# Fitting an antibody to a Bacteroidota calcium-binding protein

A phenylalanine sits on a loop just after two acidic residues, a greasy ring beside a patch of negative charge. It is the landmark of this site on a calcium-binding protein from Bacteroidota, and our binder is an antibody Fv. All structures and binding outcomes here come from computation, not measurement.

The target, possibly one domain of the protein: MNTKDIEQRIENIIEDKSLNVNSANLKRYLDFIKANIELPHRVTGIESDFTYTEYGNKTPDGDKVFEIVGYEENIEDFSNIFAKVKCTDSNKEIFALQLFEFKSLEASSKEGQILADYSYWIEEYL

The starting Fv: VH: EVQLQQSGPELVKPGASVKISCKTSGYKFHFYDLYWVKQSLGKSLEWIGGNLFVRRKTTYKQFFKGKATLTVDKSSSTAYMELRSLTSEDSAVYYCARVSYALGYSIGFWGQGTSVTVSS VL: DIVMTQSQKFMSTSVGDRVSVTCKSSQNIGEYLAWYQQKPGQSPKALIYSASNRASGVPDHFTGSGSGTDFTLTISNVQSADLAEYFCQQGLGEPITFGGGTKLEIK

Modelled complex:
């Protein structure tokens, strides 16, 4: 993976050479996601927040599949983008989870690259 | 592995102040909100407020405004709570706690607690 | 503030029994309810989230159920290690609020 290529793609999307994670740049990235990823979109990879206890184990279910069905539009209220997701095995509850924690099930697709680049940006620059 | 390591017990006199620390590890400090919770002897848990990094604010339950001050040192991944003008009603165990967003505002990880005893 | 009520403050049981800890909310909170276990001298620990999902590593003899305003934590085949206080907590909104706790004692 060439980090220079990743950062160039991010720079092109947010139009900011600094790669700062701020509300304006997050809005531009979210607009790009909405224009280039059709919903629902299947994702996985969530490992945290459902699962750690004093009993010591990470969830065994980091591969649990969700569908992105929307995004939290109040960008100014958050430090990063939240996705509205539902679990594919229940279809009844919509959760708001941090988008950067997900990986596309279509990892080699254009959509997969956009989400992977977003996760890189947040993990390295936030 | 996520850990929240709190400072040790405090025995203080009425009117004094105390500053409790919560050093975090095993995750990126500013990716999750951090709550503070009070547990008095024989009473339930009370939410004090939090350093809400994801929501870019610091918030307090109304009762604790003026009593508690929540600050952070991002470079050391440490949160602080200062309690001032202590009275016997402030004697409690105080917890820092990392917020889970998966299903509302639940708590996945608790610090070990800091006992504060206010006695004359 | 959303008031959480655990009507039983103390429950006494024997190893091998089945016990149910109840929790009521003052308004509909959907499934935004967590259960915590606090053993003597320890911090609270996550047990159940989203009303019915066990946190990782929690033994399967703990079962959460309910939605809306009425919630139950069931402990089947009670063990001596289950001696603890159990708290419910609503996570629908801030301030998050906790039930008063239920102390489980084992005869």
């Amino acid at each position: 993976m060439n980090t220079k290529d990743i950062e160039q793609r991010i720079e092109n999307i947010i139009e900011d050479k600094s790669l700062n994670v701020n509300s304006a740049n997050l809005k531009r990235y979210l607009d790009f996601i909405k224009a280039n990823i059709e919903l629902p979109h299947r994702v996985t990879g969530i490992e945290s927040d459902f699962t750690y206890t004093e009993y010591g184990n990470k969830t065994p279910d980091g591969d649990k599949v969700f569908e992105i069905v929307g995004y939290e539009e109040n960008i100014e209220d958050f430090s990063n983008i939240f996705a509205k997701v539902k679990c594919t095995d229940s279809n009844k509850e919509i959760f708001a989870l941090q988008l950067f924690e997900f990986k596309s099930l279509e990892a080699s697709s254009k959509e997969g690259q956009i989400l992977a680049d977003y996760s890189y940006w947040i993990e390295e620059y936030l | 592995e996520v850990q929240l390591q709190q400072s040790g017990p405090e025995l203080v006199k009425p009117g004094a102040s105390v500053k409790i620390s919560c050093k975090t590890s095993g995750y990126k400090f500013h990716f999750y909100d951090l709550y503070w919770v009070k547990q008095s002897l024989g009473k339930s848990l009370e939410w004090i407020g939090g350093n809400l990094f994801v929501r870019r604010k610091t918030t307090y339950k109304q009762f604790f405004k003026g009593k508690a001050t929540l600050t952070v040192d991002k470079s050391s991944s440490t949160a602080y709570m200062e309690l001032r003008s202590l009275t016997s009603e402030d004697s409690a165990v105080y917890y820092c706690a990392r917020v889970s967003y998966a299903l509302g505002y639940s708590i996945g990880f608790w610090g070990q607690g800091t006992s504060v005893t206010v006695s004359s | 503030d959303i008031v959480m009520t655990q009507s039983q403050k103390f429950m006494s049981t024997s190893v091998g029994d089945r016990v149910s800890v109840t929790c009521k909310s003052s308004q509909n909170i959907g499934e935004y309810l967590a259960w915590y276990q606090q053993k003597p001298g320890q911090s609270p620990k996550a047990l159940i989230y989203s009303a019915s999902n066990r946190a990782s590593g929690v033994p399967d003899h703990f079962t959460g159920s309910g939605s809306g305003t009425d919630f139950t934590l069931t402990i089947s085949n009670v063990q001596s290690a289950d001696l603890a206080e159990y708290f419910c907590q609503q996570g629908l909104g801030e301030p998050i609020t906790f039930g008063g706790g239920t102390k489980l004692e084992i005869k």

Numbering runs sequentially along each chain rather than by an antibody scheme, and the landmark is target Phe78. Each trial mutates the template, meaning the best design so far.

## 1. Heavy-chain R56G, R98L, Y101W and F109L

In the heavy chain, Arg56 touches target Phe78 and hydrogen-bonds to its backbone, Arg98 forms a salt bridge with target Asp49, and Tyr101 and Phe109 rest against target Phe82 and Tyr52. Do these mutations tend to improve or spoil binding?

They tend to spoil predicted binding, and no reliable pose emerges. Removing two arginines facing an acidic surface may contribute, but no mutation can be singled out.

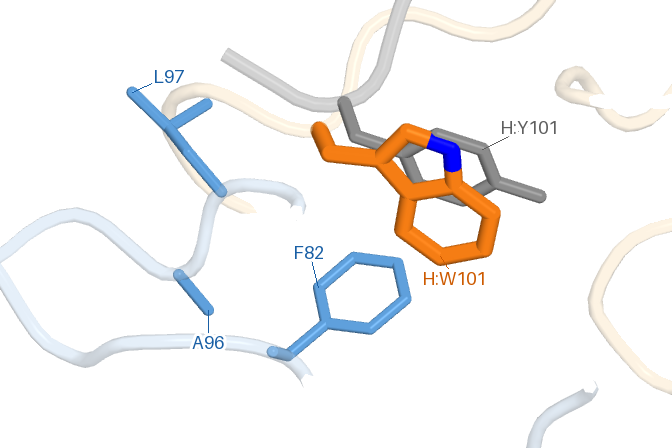
Heavy-chain Y101W, with the old side chain gray, the new one orange, and target Phe82, Ala96 and Leu97 blue. The close-ups each come from a single predicted structure, whose polar contacts are dashed; the text goes by what most predictions agree on, which may be fewer bonds.

## 2. Heavy-chain R55S, S100D, A102G and F109H

Heavy-chain Arg55, Ser100 and Phe109 lie against target Phe78, Asp49 and Tyr52 respectively, while Ala102 grazes target Phe50, Phe95 and Leu97. Does this set improve complementarity?

No, predicted binding worsens, and the pose is uncertain. One suspect is S100D, which would put a negative charge beside target Asp49.

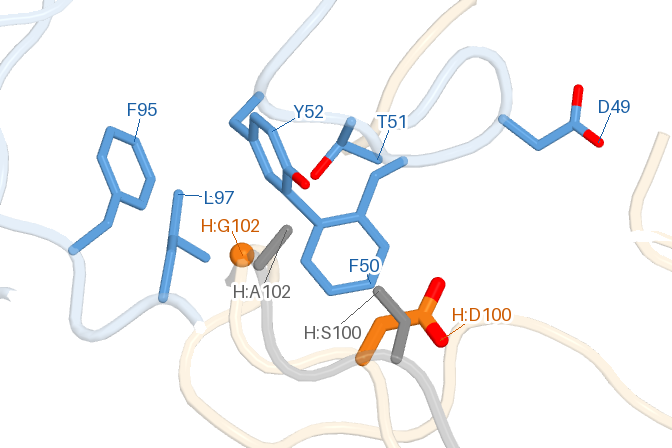
Heavy-chain A102G and S100D near target Asp49, Phe50, Phe95 and Leu97.

## 3. Heavy-chain R55N

Arg55, in CDR-H2, leans on target Phe78. How does a shorter, neutral asparagine affect the bound state?

The modelled bound state is about as stable as before, so the template stays. Asn55 hydrogen-bonds to the backbone of target Asp77, and light-chain Glu31 no longer sits near the like-charged target Glu93. These changes may offset the lost ring contact.

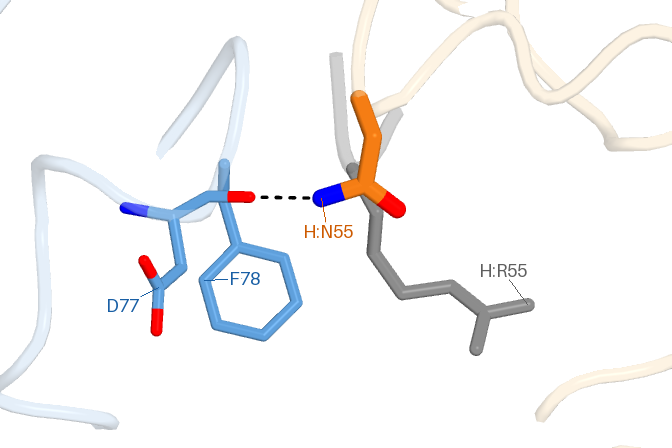
Heavy-chain R55N beside target Asp77 and Phe78.

## 4. Heavy-chain F31L and Y32H, light-chain Y49I and S56E

Heavy-chain Phe31 nestles against target Phe100, Ile122 and Leu126, and Tyr32 hydrogen-bonds to target Ser48 and Glu101. Light-chain Tyr49 touches target Phe50, while Ser56 meets target Thr51 and Thr53. Do the replacements help or harm binding?

They are predicted to harm it, leaving no dependable pose. Three aromatic residues change and an acid is added against an acidic target, so the cause stays open.

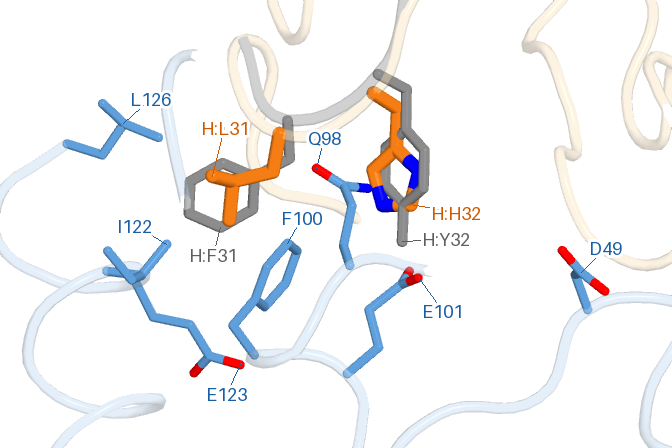
Heavy-chain F31L and Y32H among target Gln98, Phe100, Glu101, Ile122 and Leu126.

## 5. Heavy-chain R55L and L103P

Heavy-chain Arg55 touches target Phe78, and Leu103, in CDR-H3, sits against target Phe50 and Phe95. Does this pair make a better fit?

No, computed binding weakens, and the Fv cannot be placed with confidence. Since position 55 tolerates asparagine, proline is the likelier problem: it restricts the loop and removes a backbone NH. Neither mutation is tested alone, however.

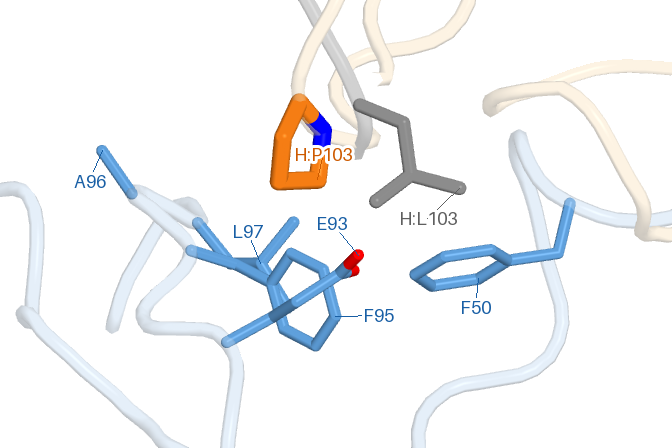
Heavy-chain L103P, laid onto the earlier design's pose, with target Phe50, Phe95, Ala96 and Leu97.

## 6. Heavy-chain A102S, G104E and Y105S, light-chain Y49M

Heavy-chain Ala102 only skims the target, and Gly104 and Tyr105 make no lasting contact. Light-chain Tyr49, in the framework, rests on target Phe50. What happens to the bound state?

It is predicted to be stabilised, and this design becomes the template. Ser102 brushes target Ala96 and Leu97, while the other new residues find no steady partner.

The pose shifts, though. Heavy-chain Lys28 trades its hydrogen bond to the backbone of target Glu123 for packing and a salt bridge with that residue. Heavy-chain Tyr101 moves from target Phe82 to Asp49, and heavy-chain Leu103 leaves target Phe95. The gain may come from this reseating, with no single mutation earning the credit.

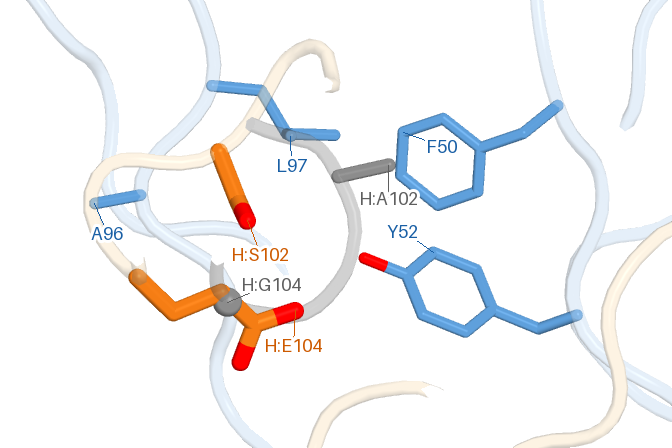
Heavy-chain A102S and G104E with target Phe50, Tyr52, Ala96 and Leu97.

## 7. Heavy-chain Y32D and V54W, light-chain S50P and S52T

Heavy-chain Tyr32 hydrogen-bonds to target Glu101. Heavy-chain Val54 fits against target Phe78 and Phe82 and pairs its backbone with that of target Ser79. Light-chain Ser50 just reaches target Glu93, and Ser52 has no regular partner. Do these mutations tend to improve or spoil binding?

They spoil predicted binding badly, and no trustworthy pose remains. Asp32 could repel target Glu101, and tryptophan could overfill the valine's space, though the light-chain changes may also matter.

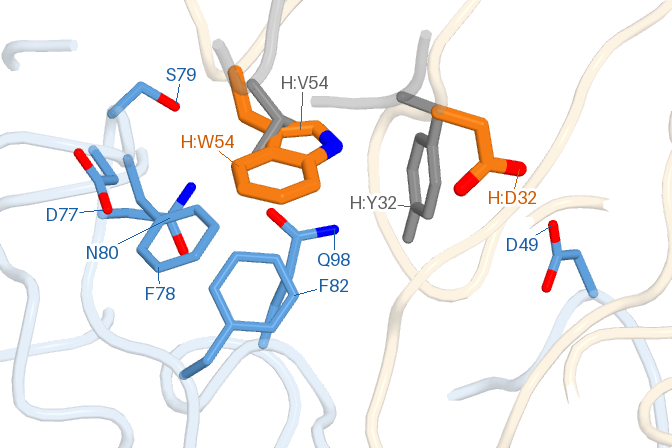
Heavy-chain V54W and Y32D, laid onto the earlier design's pose, near target Asp49, Phe78, Ser79, Phe82 and Gln98.

## 8. Heavy-chain F31A

Phe31, in CDR-H1, presses its ring against target Phe100, Ile122 and Leu126, and its backbone hydrogen-bonds to target Gln98. Does trimming it to alanine improve complementarity?

Yes, predicted binding improves, and the mutation is carried forward. Ala31 keeps the contacts with target Gln98 and Phe100. Heavy-chain Lys28 gives up its salt bridge, but now lies against target Leu126 and hydrogen-bonds to the backbones of target Glu123 and Leu126. The ring may have kept this neighbour from a better position.

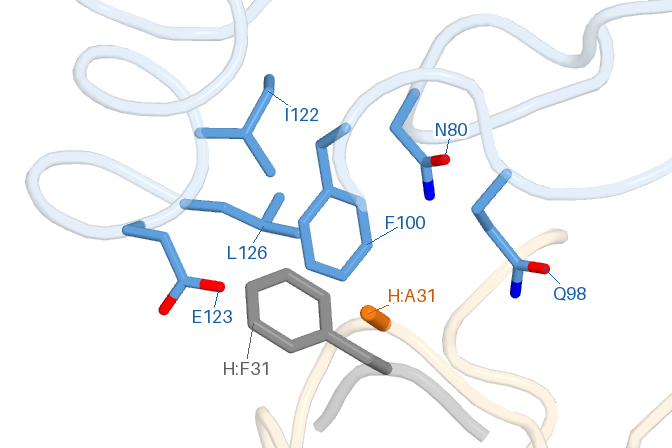
Heavy-chain F31A with target Gln98, Phe100, Ile122, Glu123 and Leu126.

## 9. Heavy-chain G108P

Gly108, near the end of CDR-H3, makes only glancing contact with target Phe50. What is proline's impact on the bound state?

The modelled complex is destabilised, so glycine stays. Pro108 has no consistent contact, heavy-chain Tyr32 leaves target Gln98, and heavy-chain Arg98 loses its salt bridge to target Asp49. The loop's base may need glycine's flexibility, though the contacts do not show which loss matters.

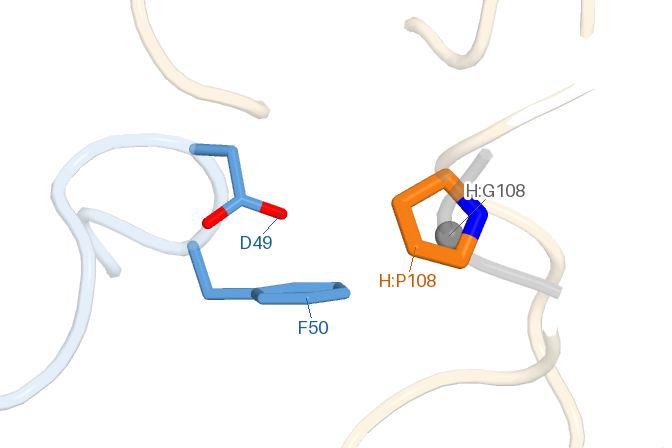
Heavy-chain G108P near target Asp49 and Phe50.

## 10. Heavy-chain K28R, L103W, G108A and F109R

In the heavy chain, Lys28 engages target Phe100, Glu123 and Leu126, and Leu103 now sits among target Glu72, Phe78, Phe82 and Ala96. Gly108 and Phe109 skim target Phe50 and Asp49 respectively. Is binding likely to gain or suffer?

It is predicted to suffer greatly, despite new salt bridges from Arg28 to target Glu101 and Glu123, and from Arg109 to target Asp49. Ala108 also meets that aspartate. But Trp103 keeps only target Ala96 of leucine's partners, and Arg28 lacks lysine's hydrogen bonds to the target backbone. Added charge pairs apparently cannot make up for a poorer fit.

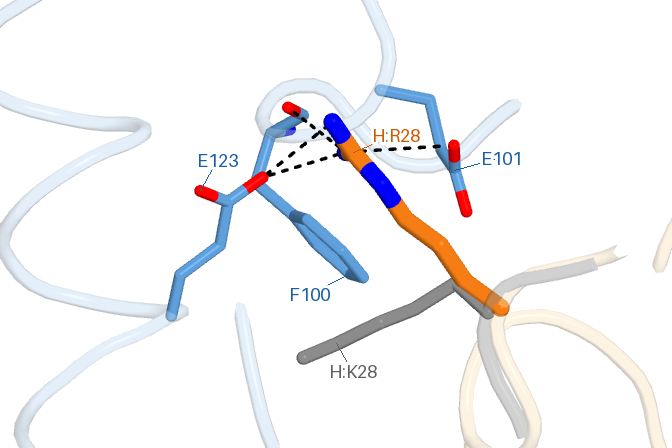
Heavy-chain K28R, with the old binder laid onto the new pose, beside target Phe100, Glu101 and Glu123.

## 11. Heavy-chain S100G and S106G

In CDR-H3, Ser100 lightly brushes target Asp49, Phe50 and Thr51, while Ser106 has no lasting contact. Do two glycines improve complementarity?

Yes, computed binding improves, and both join the template. Gly100 just grazes target Asp49, and light-chain Asn53 settles against target Phe50. Heavy-chain Tyr101 leaves target Leu97, and heavy-chain Arg98 loses its salt bridge, which therefore looks dispensable here. The contacts do not readily explain the gain; a more pliable loop may sit with less strain.

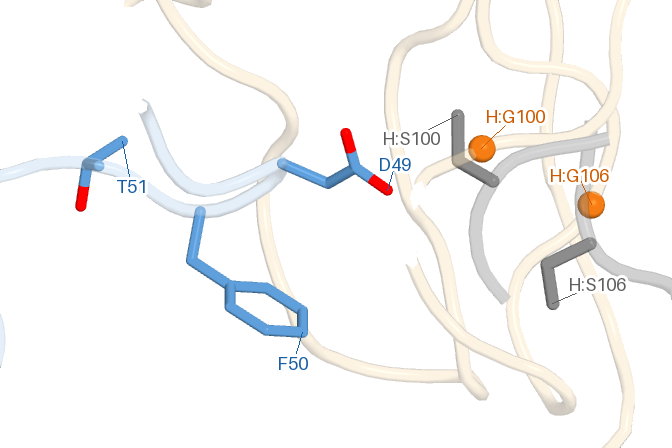
Heavy-chain S100G and S106G with target Asp49, Phe50 and Thr51.

## 12. Heavy-chain A31F

Heavy-chain Ala31 touches target Phe100 and bonds through its backbone to target Gln98. How does restoring phenylalanine affect the bound state?

It is destabilised in the prediction, so alanine stays. The ring regains target Ile122 and Leu126, but heavy-chain Lys28 loses its packing against that leucine and its hydrogen bonds to the target backbone. This mirrors trial 8 and supports the idea that ring and lysine compete for room.

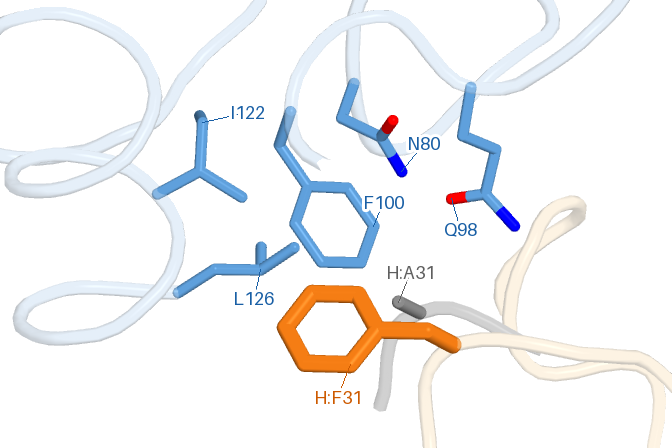
Heavy-chain A31F among target Gln98, Phe100, Ile122 and Leu126.

## 13. Heavy-chain R56Y and S102F

Heavy-chain Arg56 hydrogen-bonds to the backbones of target Glu76 and Phe78 and rests on target Ser79. Heavy-chain Ser102 skims target Asp49, Ala96 and Leu97. Do two aromatic rings tend to improve or spoil binding?

They tend to spoil modelled binding. Tyr56 adds packing against target Phe78 but drops the Glu76 bond, and Phe102 meets target Leu97. Meanwhile, light-chain Arg54 and Ser56 lose their backbone pairing with target Thr51 and Asp49, and light-chain Asn53 leaves target Phe50. The added bulk may nudge the light chain out of place.

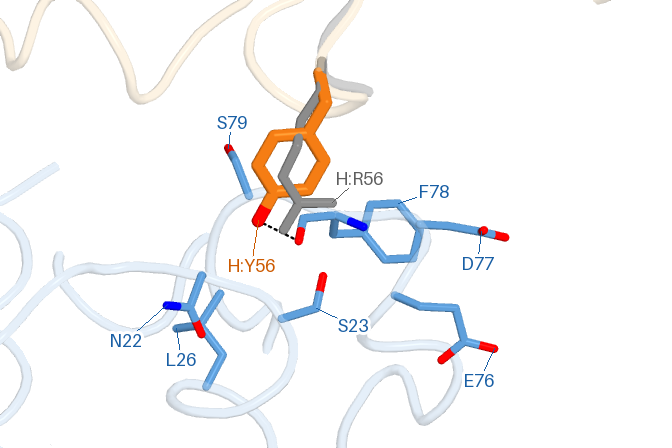
Heavy-chain R56Y near target Glu76, Asp77, Phe78 and Ser79.

## 14. Heavy-chain H30V

His30, in CDR-H1, makes only faint contact with target Ser79 and Leu126. Does valine improve the fit?

Yes, predicted binding improves, and valine is kept. It lies against target Leu126, although heavy-chain Lys74 loses a hydrogen bond to that residue's backbone. A compact hydrophobic side chain probably suits the leucine better than a polar ring does.

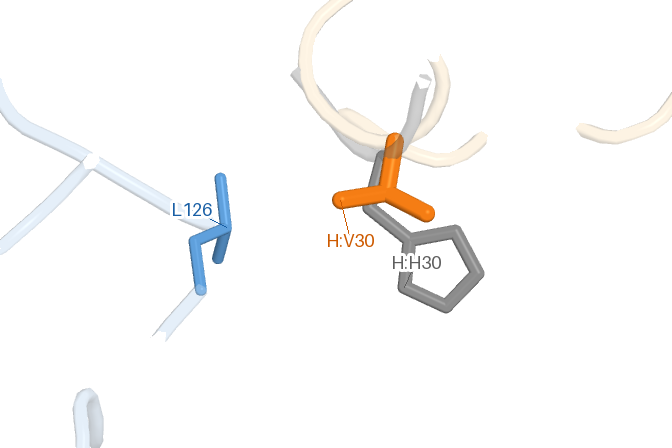
Heavy-chain H30V beside target Leu126.

## What this target wants

The best design comes from trial 14 and is predicted to bind far better than the start, with a confidently modelled interface. It carries heavy-chain H30V, F31A, S100G, A102S, G104E, Y105S and S106G, plus light-chain Y49M.

Its sequence: VH: EVQLQQSGPELVKPGASVKISCKTSGYKFVAYDLYWVKQSLGKSLEWIGGNLFVRRKTTYKQFFKGKATLTVDKSSSTAYMELRSLTSEDSAVYYCARVGYSLESGIGFWGQGTSVTVSS VL: DIVMTQSQKFMSTSVGDRVSVTCKSSQNIGEYLAWYQQKPGQSPKALIMSASNRASGVPDHFTGSGSGTDFTLTISNVQSADLAEYFCQQGLGEPITFGGGTKLEIK

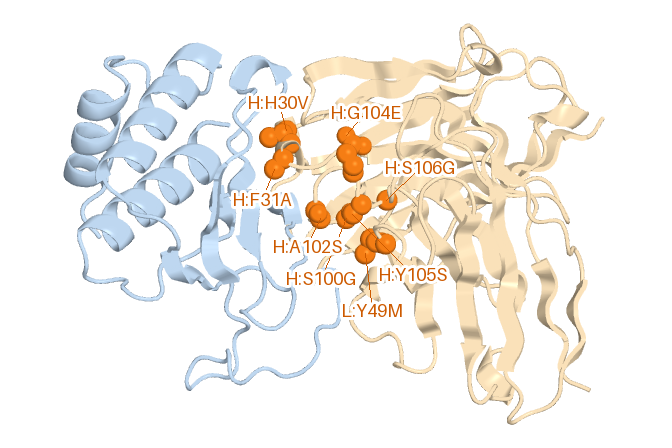
The final complex, with the target pale blue, the binder pale orange and side chains that differ from the start as orange spheres.

In heavy-chain CDR-H1, the predictions favor compact side chains: Val30 against target Leu126, and Ala31, which seems to let Lys28 reach the target backbone. Single mutations support both choices. Beside them, Tyr32 supplies a hydrogen bond to target Glu101.

Around target Phe78 and Phe82, they favor keeping the aliphatic heavy-chain Val54 and Leu103, with heavy-chain Arg56 donating hydrogen bonds to the target backbone. Near target Asp49 to Thr51, they favor small residues at heavy-chain positions 100 and 102, and intact backbone pairing by light-chain Arg54 and Ser56. These preferences rest on combined mutations and are less certain.

The predictions argue against phenylalanine at heavy-chain position 31 and proline at 108. More tentatively, they disfavor proline at heavy-chain 103, large rings at 54, 56, 102 and 103, and acids at 32 and 100. Although the target is acidic, its modelled complexes appear to reward close fit and backbone hydrogen bonds more than extra salt bridges.